The site on this target sets a mixed chemical problem. It is mostly strand surface, where greasy and aromatic side chains sit among acids and arginines, with helix and loop residues around it. A binder has to bury hydrophobic surface there and also give each nearby charge a suitable partner. The target is the small ribosomal subunit protein bS6 from a Bacteroidota bacterium, and the binder is a nanobody, a single antibody domain that reads its target largely through three loops, CDR1 to CDR3. The structures and the effect of every edit were computed with a structure prediction model, not measured.

Target sequence: MPRLDPVNQYEVTQIWPPDLSPEEYKTYLEEFNTFLTQNGAEIVNQEVWGLRRLAYPIAKRESGYYVYTEFRSPASFLGQLRRYLQLRSYVLRELIVKLDKHAVEFNRRRQEKLRNQTPSQV
Starting nanobody: EVKLVESGGGLVQPGGSLRLSCAASGSISIIKALGWYRQTPGKQRDLVADIDTDGYIKYGDSVKGRFTISRDNTKNTVYLQMNSLKPEDTAVYYCYGLDRLLIEYWGQGTQVTVSS

Co-folded model of the target and the binder:
């Protein structure tokens, strides 16, 4: 009989190199999203923040390409996610944070406000 | 504002040990990982170790097995126990923190020198 772990909500923020091709960014994002969904995670929200200047260089780069993903999964998935990210040389930095119930509700309300507004250029 | 203050650096003989401390103060709730980088003159800062709020630990390859990071959440302090020190461990050691957006916060650094 399968045993179900409690599902939590997490966010993962990644920095990728600023000099990948548009096709590479698209492919890597699709691979990441597929990895999540094939391993029982549910993507709740994803925001590509794009190129941003870094306060300190990472791997001799002064900019990075930021990808932000909120997802739901059992805590047991996190080991697989960390290994996935660590094995990809194009992931320059990553951080996984467990969201508490207040952060989850705050993010949900923010997403609803953004959905109901005219899209803005970033 | 986040403030990070290092202590515990100094001069030690090869094979010796030191324990570094980093106390975090200010808006510390935004910090989701705390740890240590080190830098020798003319080189980039290299990861030594960090620990996140879930207790997940990363080490740099050159220090695995010799250094141990730990955290005291009641004092918002991380420690770096450095054993079996070698001359190549000589560097300025920086406490650093990451917020959820991967913005980096740095201490002023503490010198560790390993020599006879």

Residues are numbered sequentially along each chain, not by an antibody scheme. In the starting model, the binder's CDR3 did much of the work. L102 lay against the target's T13, Q14, I15, R93 and L95, L101 lay against W49, and R100 paired with E11. Charged pairs also joined binder D52 to target R82, K58 to E94, and E104 to R93. Binder Y56 covered R82 and hydrogen-bonded to Q86.

The first step made the edit L102S in CDR3, at the leucine that touched five target residues. The variant was less likely to bind, by the model, and the working design stayed as it was. No reliable placement emerged, so the new contacts could not be read. Serine is small and polar, and probably could not fill the space leucine had filled.

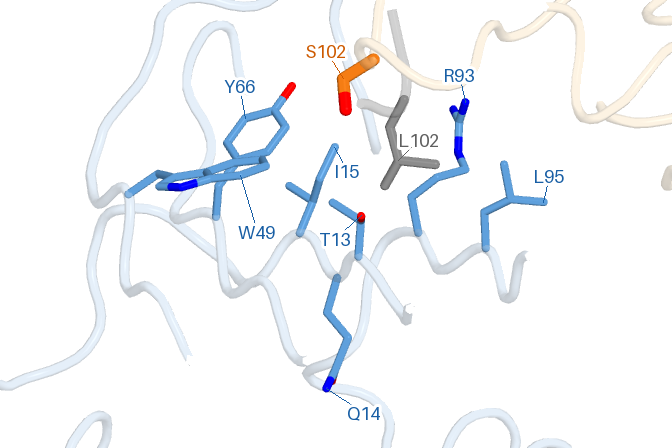
L102S, with the old side chain in gray, the new one in orange and the target's residues, including T13, I15, R93 and L95, in blue; the variant is laid onto the earlier design's pose. Each close-up shows one of several predicted models, with close polar atoms joined by dashes; some don't hold up in repeat predictions, and the text doesn't count them.

The next step moved to CDR2 with Y56H. The tyrosine had packed on the target's R82 and hydrogen-bonded to Q86. The edit was computed to be unfavorable and was not kept. The model gave no dependable pose for H56. Histidine is also aromatic and polar, but it is smaller than tyrosine and has no hydroxyl, which may be why it was a poor substitute.

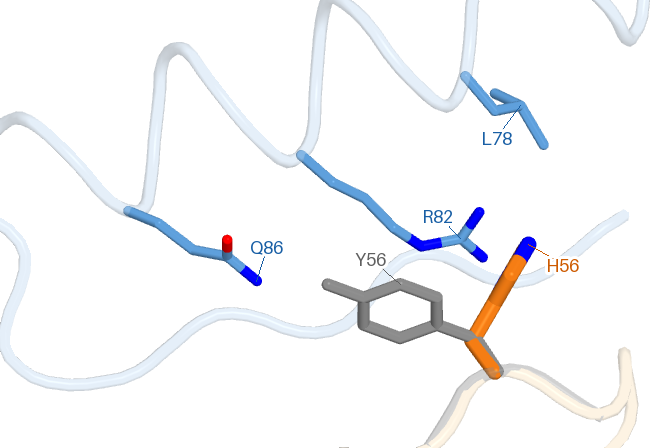
Y56H near the target's L78, R82 and Q86, laid onto the earlier design's pose.

Back in CDR3, L102M replaced the same leucine with another hydrophobic residue, one with a longer and more flexible chain. This variant, too, was expected to be a weaker binder, and L102 was retained. Its contacts could not be read with confidence. Greasiness alone was apparently not enough, and the shape of the side chain may matter as well.

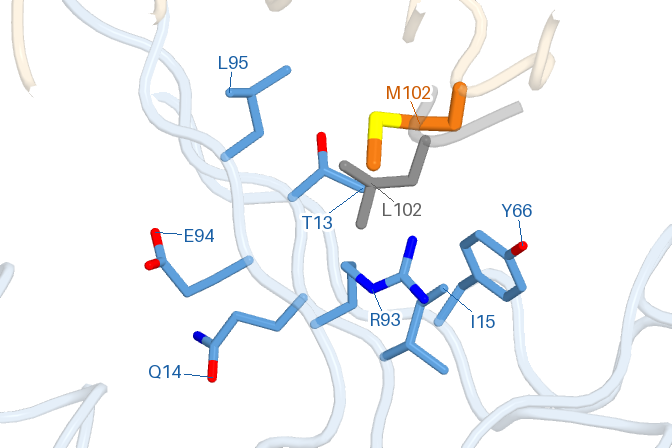
L102M near target residues including T13, I15, Y66, R93 and L95, laid onto the earlier design's pose.

Three edits came together in the following step: Y56H+L98S+R100K. Y56 had its contacts with R82 and Q86, and L98 packed on the target's L95. R100 formed a salt bridge with E11 and a hydrogen bond to Y68, while its backbone bonded to T13. By the model, the combination was less likely to bind, so none of it was carried forward. No trustworthy pose was found at any of the three positions. Y56H had already been unfavorable alone, but the shares of the other two could not be separated.

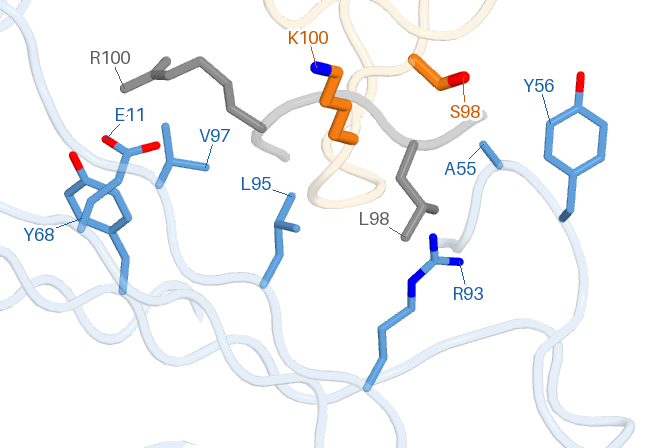
R100K and L98S near target residues including E11, Y68, R93 and L95.

Then came D52E+R100K+L102Y. D52 had paired with the target's R82, R100 with E11, and L102 had filled its mostly greasy patch. The triple variant was computed to be unfavorable, and the working design did not change. The pose was again too uncertain to read. D52E and R100K both kept their charge, so charge alone did not rescue the design, though the step cannot say which edit did the harm.

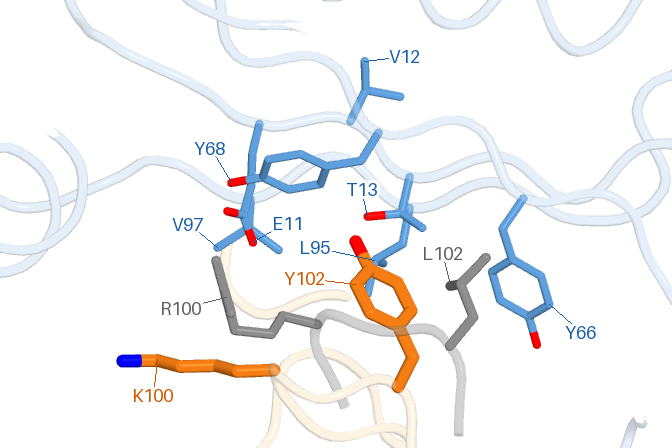
L102Y and R100K near target residues including E11, T13, Y66, Y68 and L95, laid onto the earlier design's pose.

K58F was a single edit in CDR2, where the lysine had formed a salt bridge with the target's E94. The phenylalanine variant was expected to be a weaker binder and was dropped. No clear pose came with it. The likely reason is simple: phenylalanine has no positive charge to offer an acid.

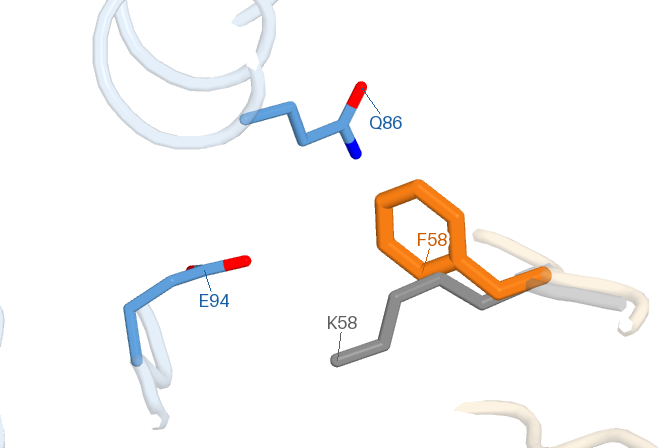
K58F near the target's Q86 and E94, laid onto the earlier design's pose.

R100N then tested the CDR3 arginine by itself, with its salt bridge to E11, its hydrogen bond to Y68 and its backbone bond to T13. With asparagine there, the design was less likely to bind, by the model, and R100 stayed. The new contacts were not predicted reliably. Asparagine is polar but uncharged and shorter, so it could not replace the salt bridge with E11.

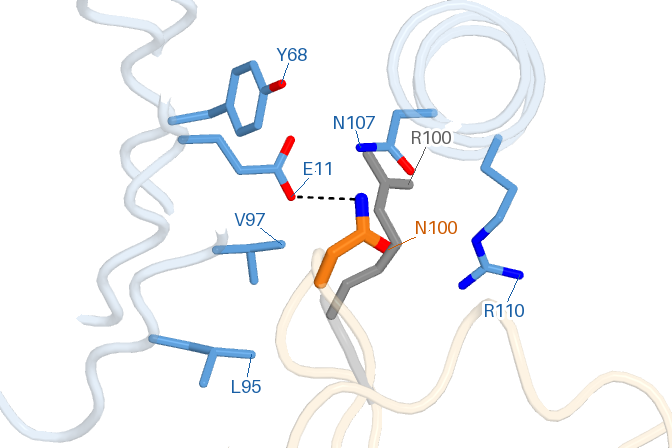
R100N near target residues including E11, Y68, L95 and N107.

I103E changed a CDR3 residue that had no steady contact with the target. It replaced a greasy side chain with an acidic one. The edit was computed to be strongly favorable, and E103 became part of the working design. Yet E103 made no steady target contact either, so the contacts do not explain the gain.

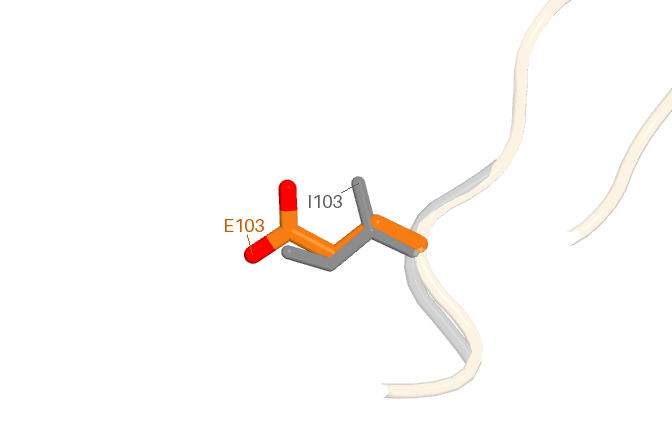
I103E, where no target residue is close enough to be drawn.

The next step combined T53D+G55D+L101F. The two CDR2 positions had no steady target contact, while L101 in CDR3 packed on the target's W49. The model put this variant level with the working design, and it was not adopted. F101 still packed on W49, and the two new aspartates touched nothing steadily. With so little change at the interface, a flat result is unsurprising, although small opposing effects could be hidden in it.

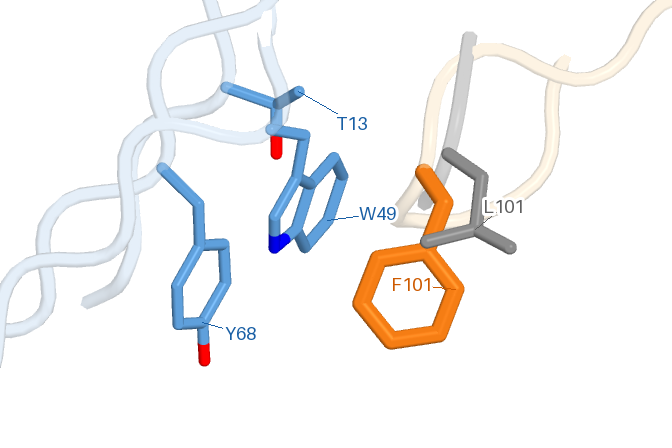
L101F near the target's T13, W49 and Y68.

I28V+L98A+D99N followed. I28, in CDR1, had no steady contact. In CDR3, L98 now packed on the target's R93, and D99 only grazed L95. The triple variant was expected to be a stronger binder, and all three edits were carried forward. A98 and N99 each made only slight contact with L95, but elsewhere binder Y37 now packed on R93, and binder Q39 hydrogen-bonded to the target's own Y56. Trimming L98 may have let the framework come closer, but no single edit can be given the credit.

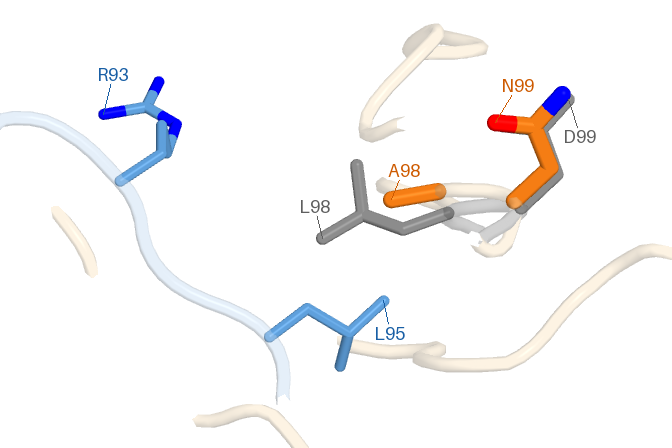
L98A and D99N near the target's R93 and L95.

Y56S returned to the CDR2 tyrosine, which still packed on R82 and hydrogen-bonded to Q86. The variant was far less likely to bind, by the model, and Y56 was kept. No convincing pose was found. Serine keeps a hydroxyl but loses the aromatic ring, so it probably could not cover R82.

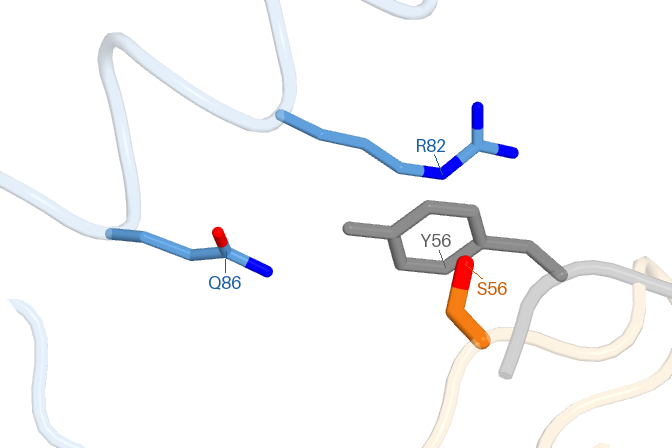
Y56S near the target's R82 and Q86.

D52N+Y96F+E104K changed two charged contacts at once. D52 had paired with the target's R82 and E104 with R93, while Y96 made only slight contact with R93. Together the edits were computed to be strongly unfavorable, and all were rejected. The contacts could not be read. The first edit removed a negative charge and the last reversed one beside an arginine, so poorer charge pairing is a reasonable suspect, with no way to divide the blame.

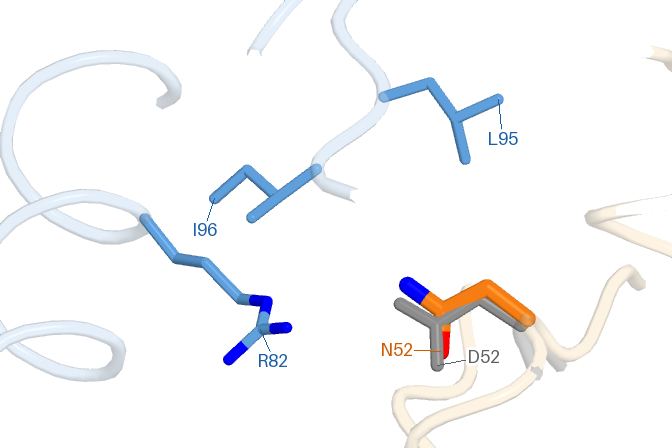
D52N near the target's R82, L95 and I96.

Y96H tested that CDR3 tyrosine, with its light touch on R93, alone. The model expected essentially no change in binding, and the working design kept Y96. H96 had no steady target contact. Since the tyrosine had contributed little contact, there was probably little to lose.

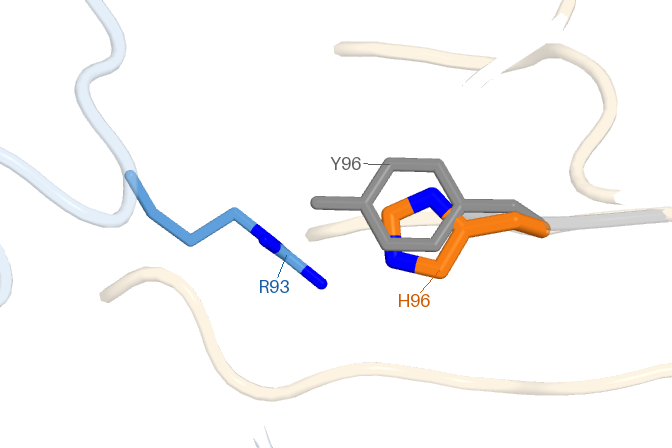
Y96H near the target's R93.

L102Y was then made as a single edit. By this stage L102 packed on the target's E94 as well as T13, Q14, I15, R93 and L95. The tyrosine variant was expected to be a much weaker binder, so the leucine remained. No firm pose came out. Tyrosine is bulkier and carries a polar hydroxyl, and may not have fitted the space leucine occupied.

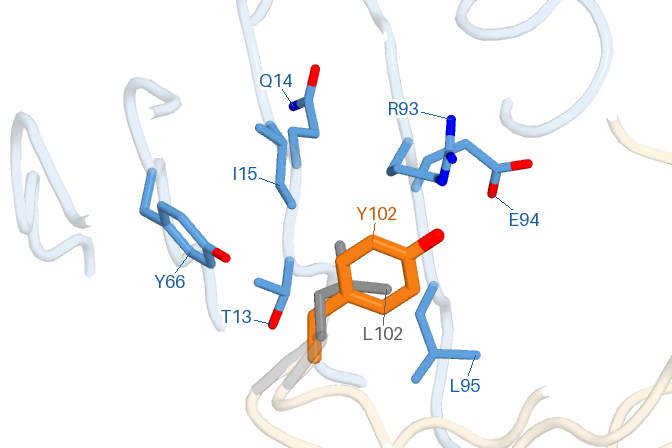
L102Y near target residues including T13, I15, Y66, R93 and L95.

L102I was the subtlest change at this position, since isoleucine has the same atoms as leucine but branches nearer the backbone. It was computed to be strongly unfavorable, and the working design again kept L102. This time the contacts could be read: I102 packed on the target's W49 and Y66 instead of the old patch. Binder R100 lost its backbone bond to T13, and the framework contacts of Y37 with R93 and Q39 with target Y56 disappeared. The side chain's shape seems to have helped set how the loop sat.

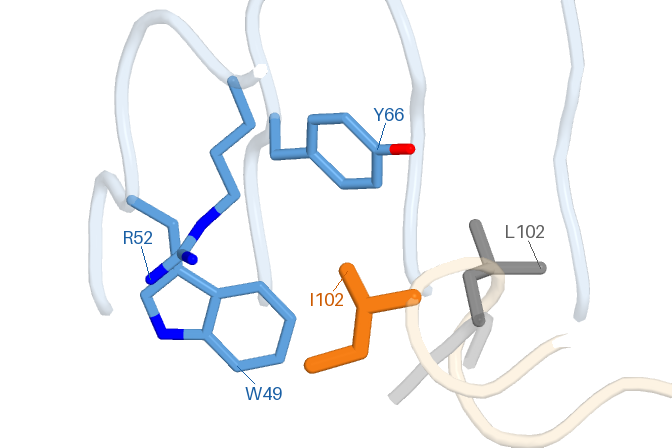
L102I near the target's W49, R52 and Y66, with the old binder laid onto the new pose.

L101F came next as a single edit, replacing the leucine that packed on the target's W49. The variant was more likely to bind, by the model, and F101 entered the working design. It packed on both W49 and Y68. An aromatic ring offers a broad face to other aromatic rings, which probably helped. The earlier combination containing this edit had been flat, but it was built on a different working design and carried two aspartates, so the cause of the difference is unknown.

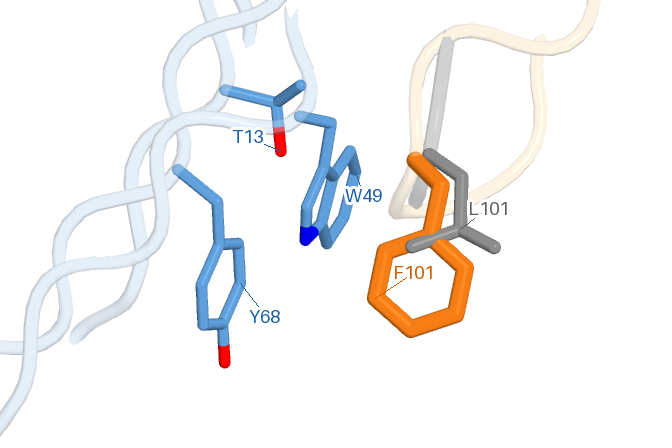
L101F near the target's T13, W49 and Y68.

Y56W+Y96W+L102E changed three positions together. Y56 still had its contacts with R82 and Q86, Y96 grazed R93, and L102 filled its usual patch while its backbone bonded to the target's Y66. The result was expected to be a far weaker binder, and nothing was kept. No usable pose appeared. Placing an acid where leucine had packed beside I15, L95 and the acidic E94 is a likely contributor, though the tryptophans cannot be excluded.

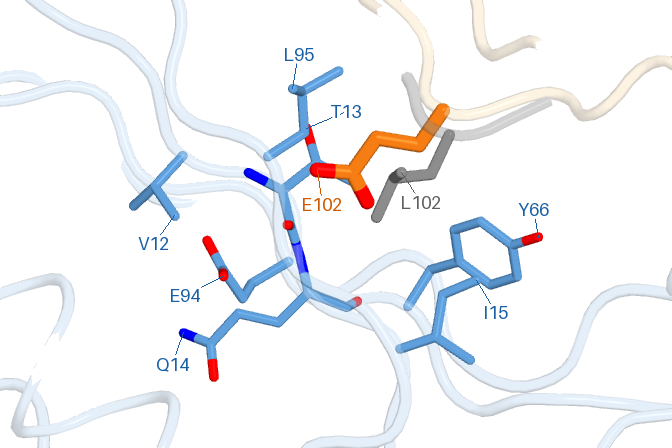
L102E near target residues including T13, I15, Y66, E94 and L95, laid onto the earlier design's pose.

A33I+D52T+I57T joined a CDR1 edit to two in CDR2. A33 had grazed the target's L95, D52 held its salt bridge with R82, and I57 had no steady contact. The triple variant was computed to be strongly unfavorable and was set aside. I33 did pack on L95, but T52 only grazed that residue and the salt bridge was gone. Binder Q44 also lost its bond to the backbone of the target's A59. An uncharged threonine could not pair with R82, which may account for part of the loss.

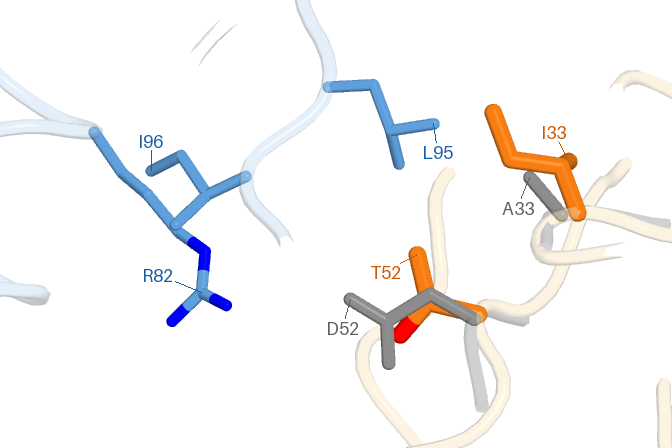
D52T and A33I near the target's R82, L95 and I96.

The best design overall was therefore the one that carried I103E, I28V, L98A, D99N and L101F. It was predicted to be a far stronger binder than the starting nanobody.

Final nanobody: EVKLVESGGGLVQPGGSLRLSCAASGSVSIIKALGWYRQTPGKQRDLVADIDTDGYIKYGDSVKGRFTISRDNTKNTVYLQMNSLKPEDTAVYYCYGANRFLEEYWGQGTQVTVSS

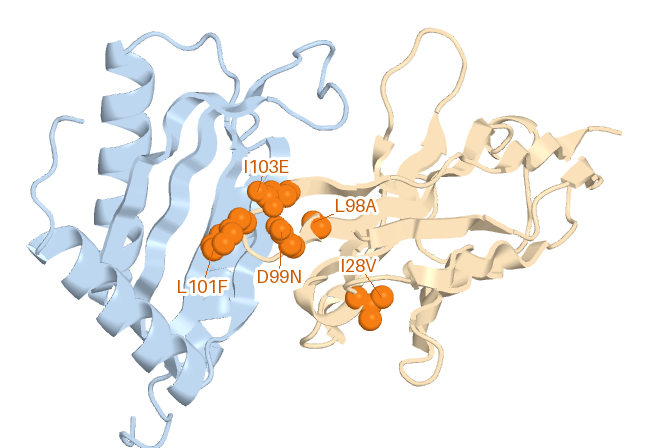
The whole final complex, with the target in pale blue, the binder in pale orange and the side chains that differ from the start shown as orange spheres.

What, then, did this target want from a binder, according to the predictions? At 102 they favored leucine specifically: serine, methionine, tyrosine and isoleucine each fared worse alone, and glutamate did so in a combination. At 101 they favored a broad aromatic side chain facing W49 and Y68. At CDR2 position 56 they favored tyrosine, since histidine and serine both failed alone and tryptophan failed only in company.

Charge needed matching as well. The predictions favored a positive residue at 58 opposite E94, and arginine at 100 opposite E11, where asparagine was worse alone and lysine was tried only in combinations. Acids at 52 and 104, facing R82 and R93, looked worth keeping, but every edit there came with others, so that advice is tentative. Position 96 tolerated histidine.

The things to avoid were polar or reshaped side chains at 102, loss of the ring at 56, and loss of charge at 58 or 100. The large gain from I103E adds a caution: a residue with no steady target contact can still matter to the prediction, and a contact list will not always say why.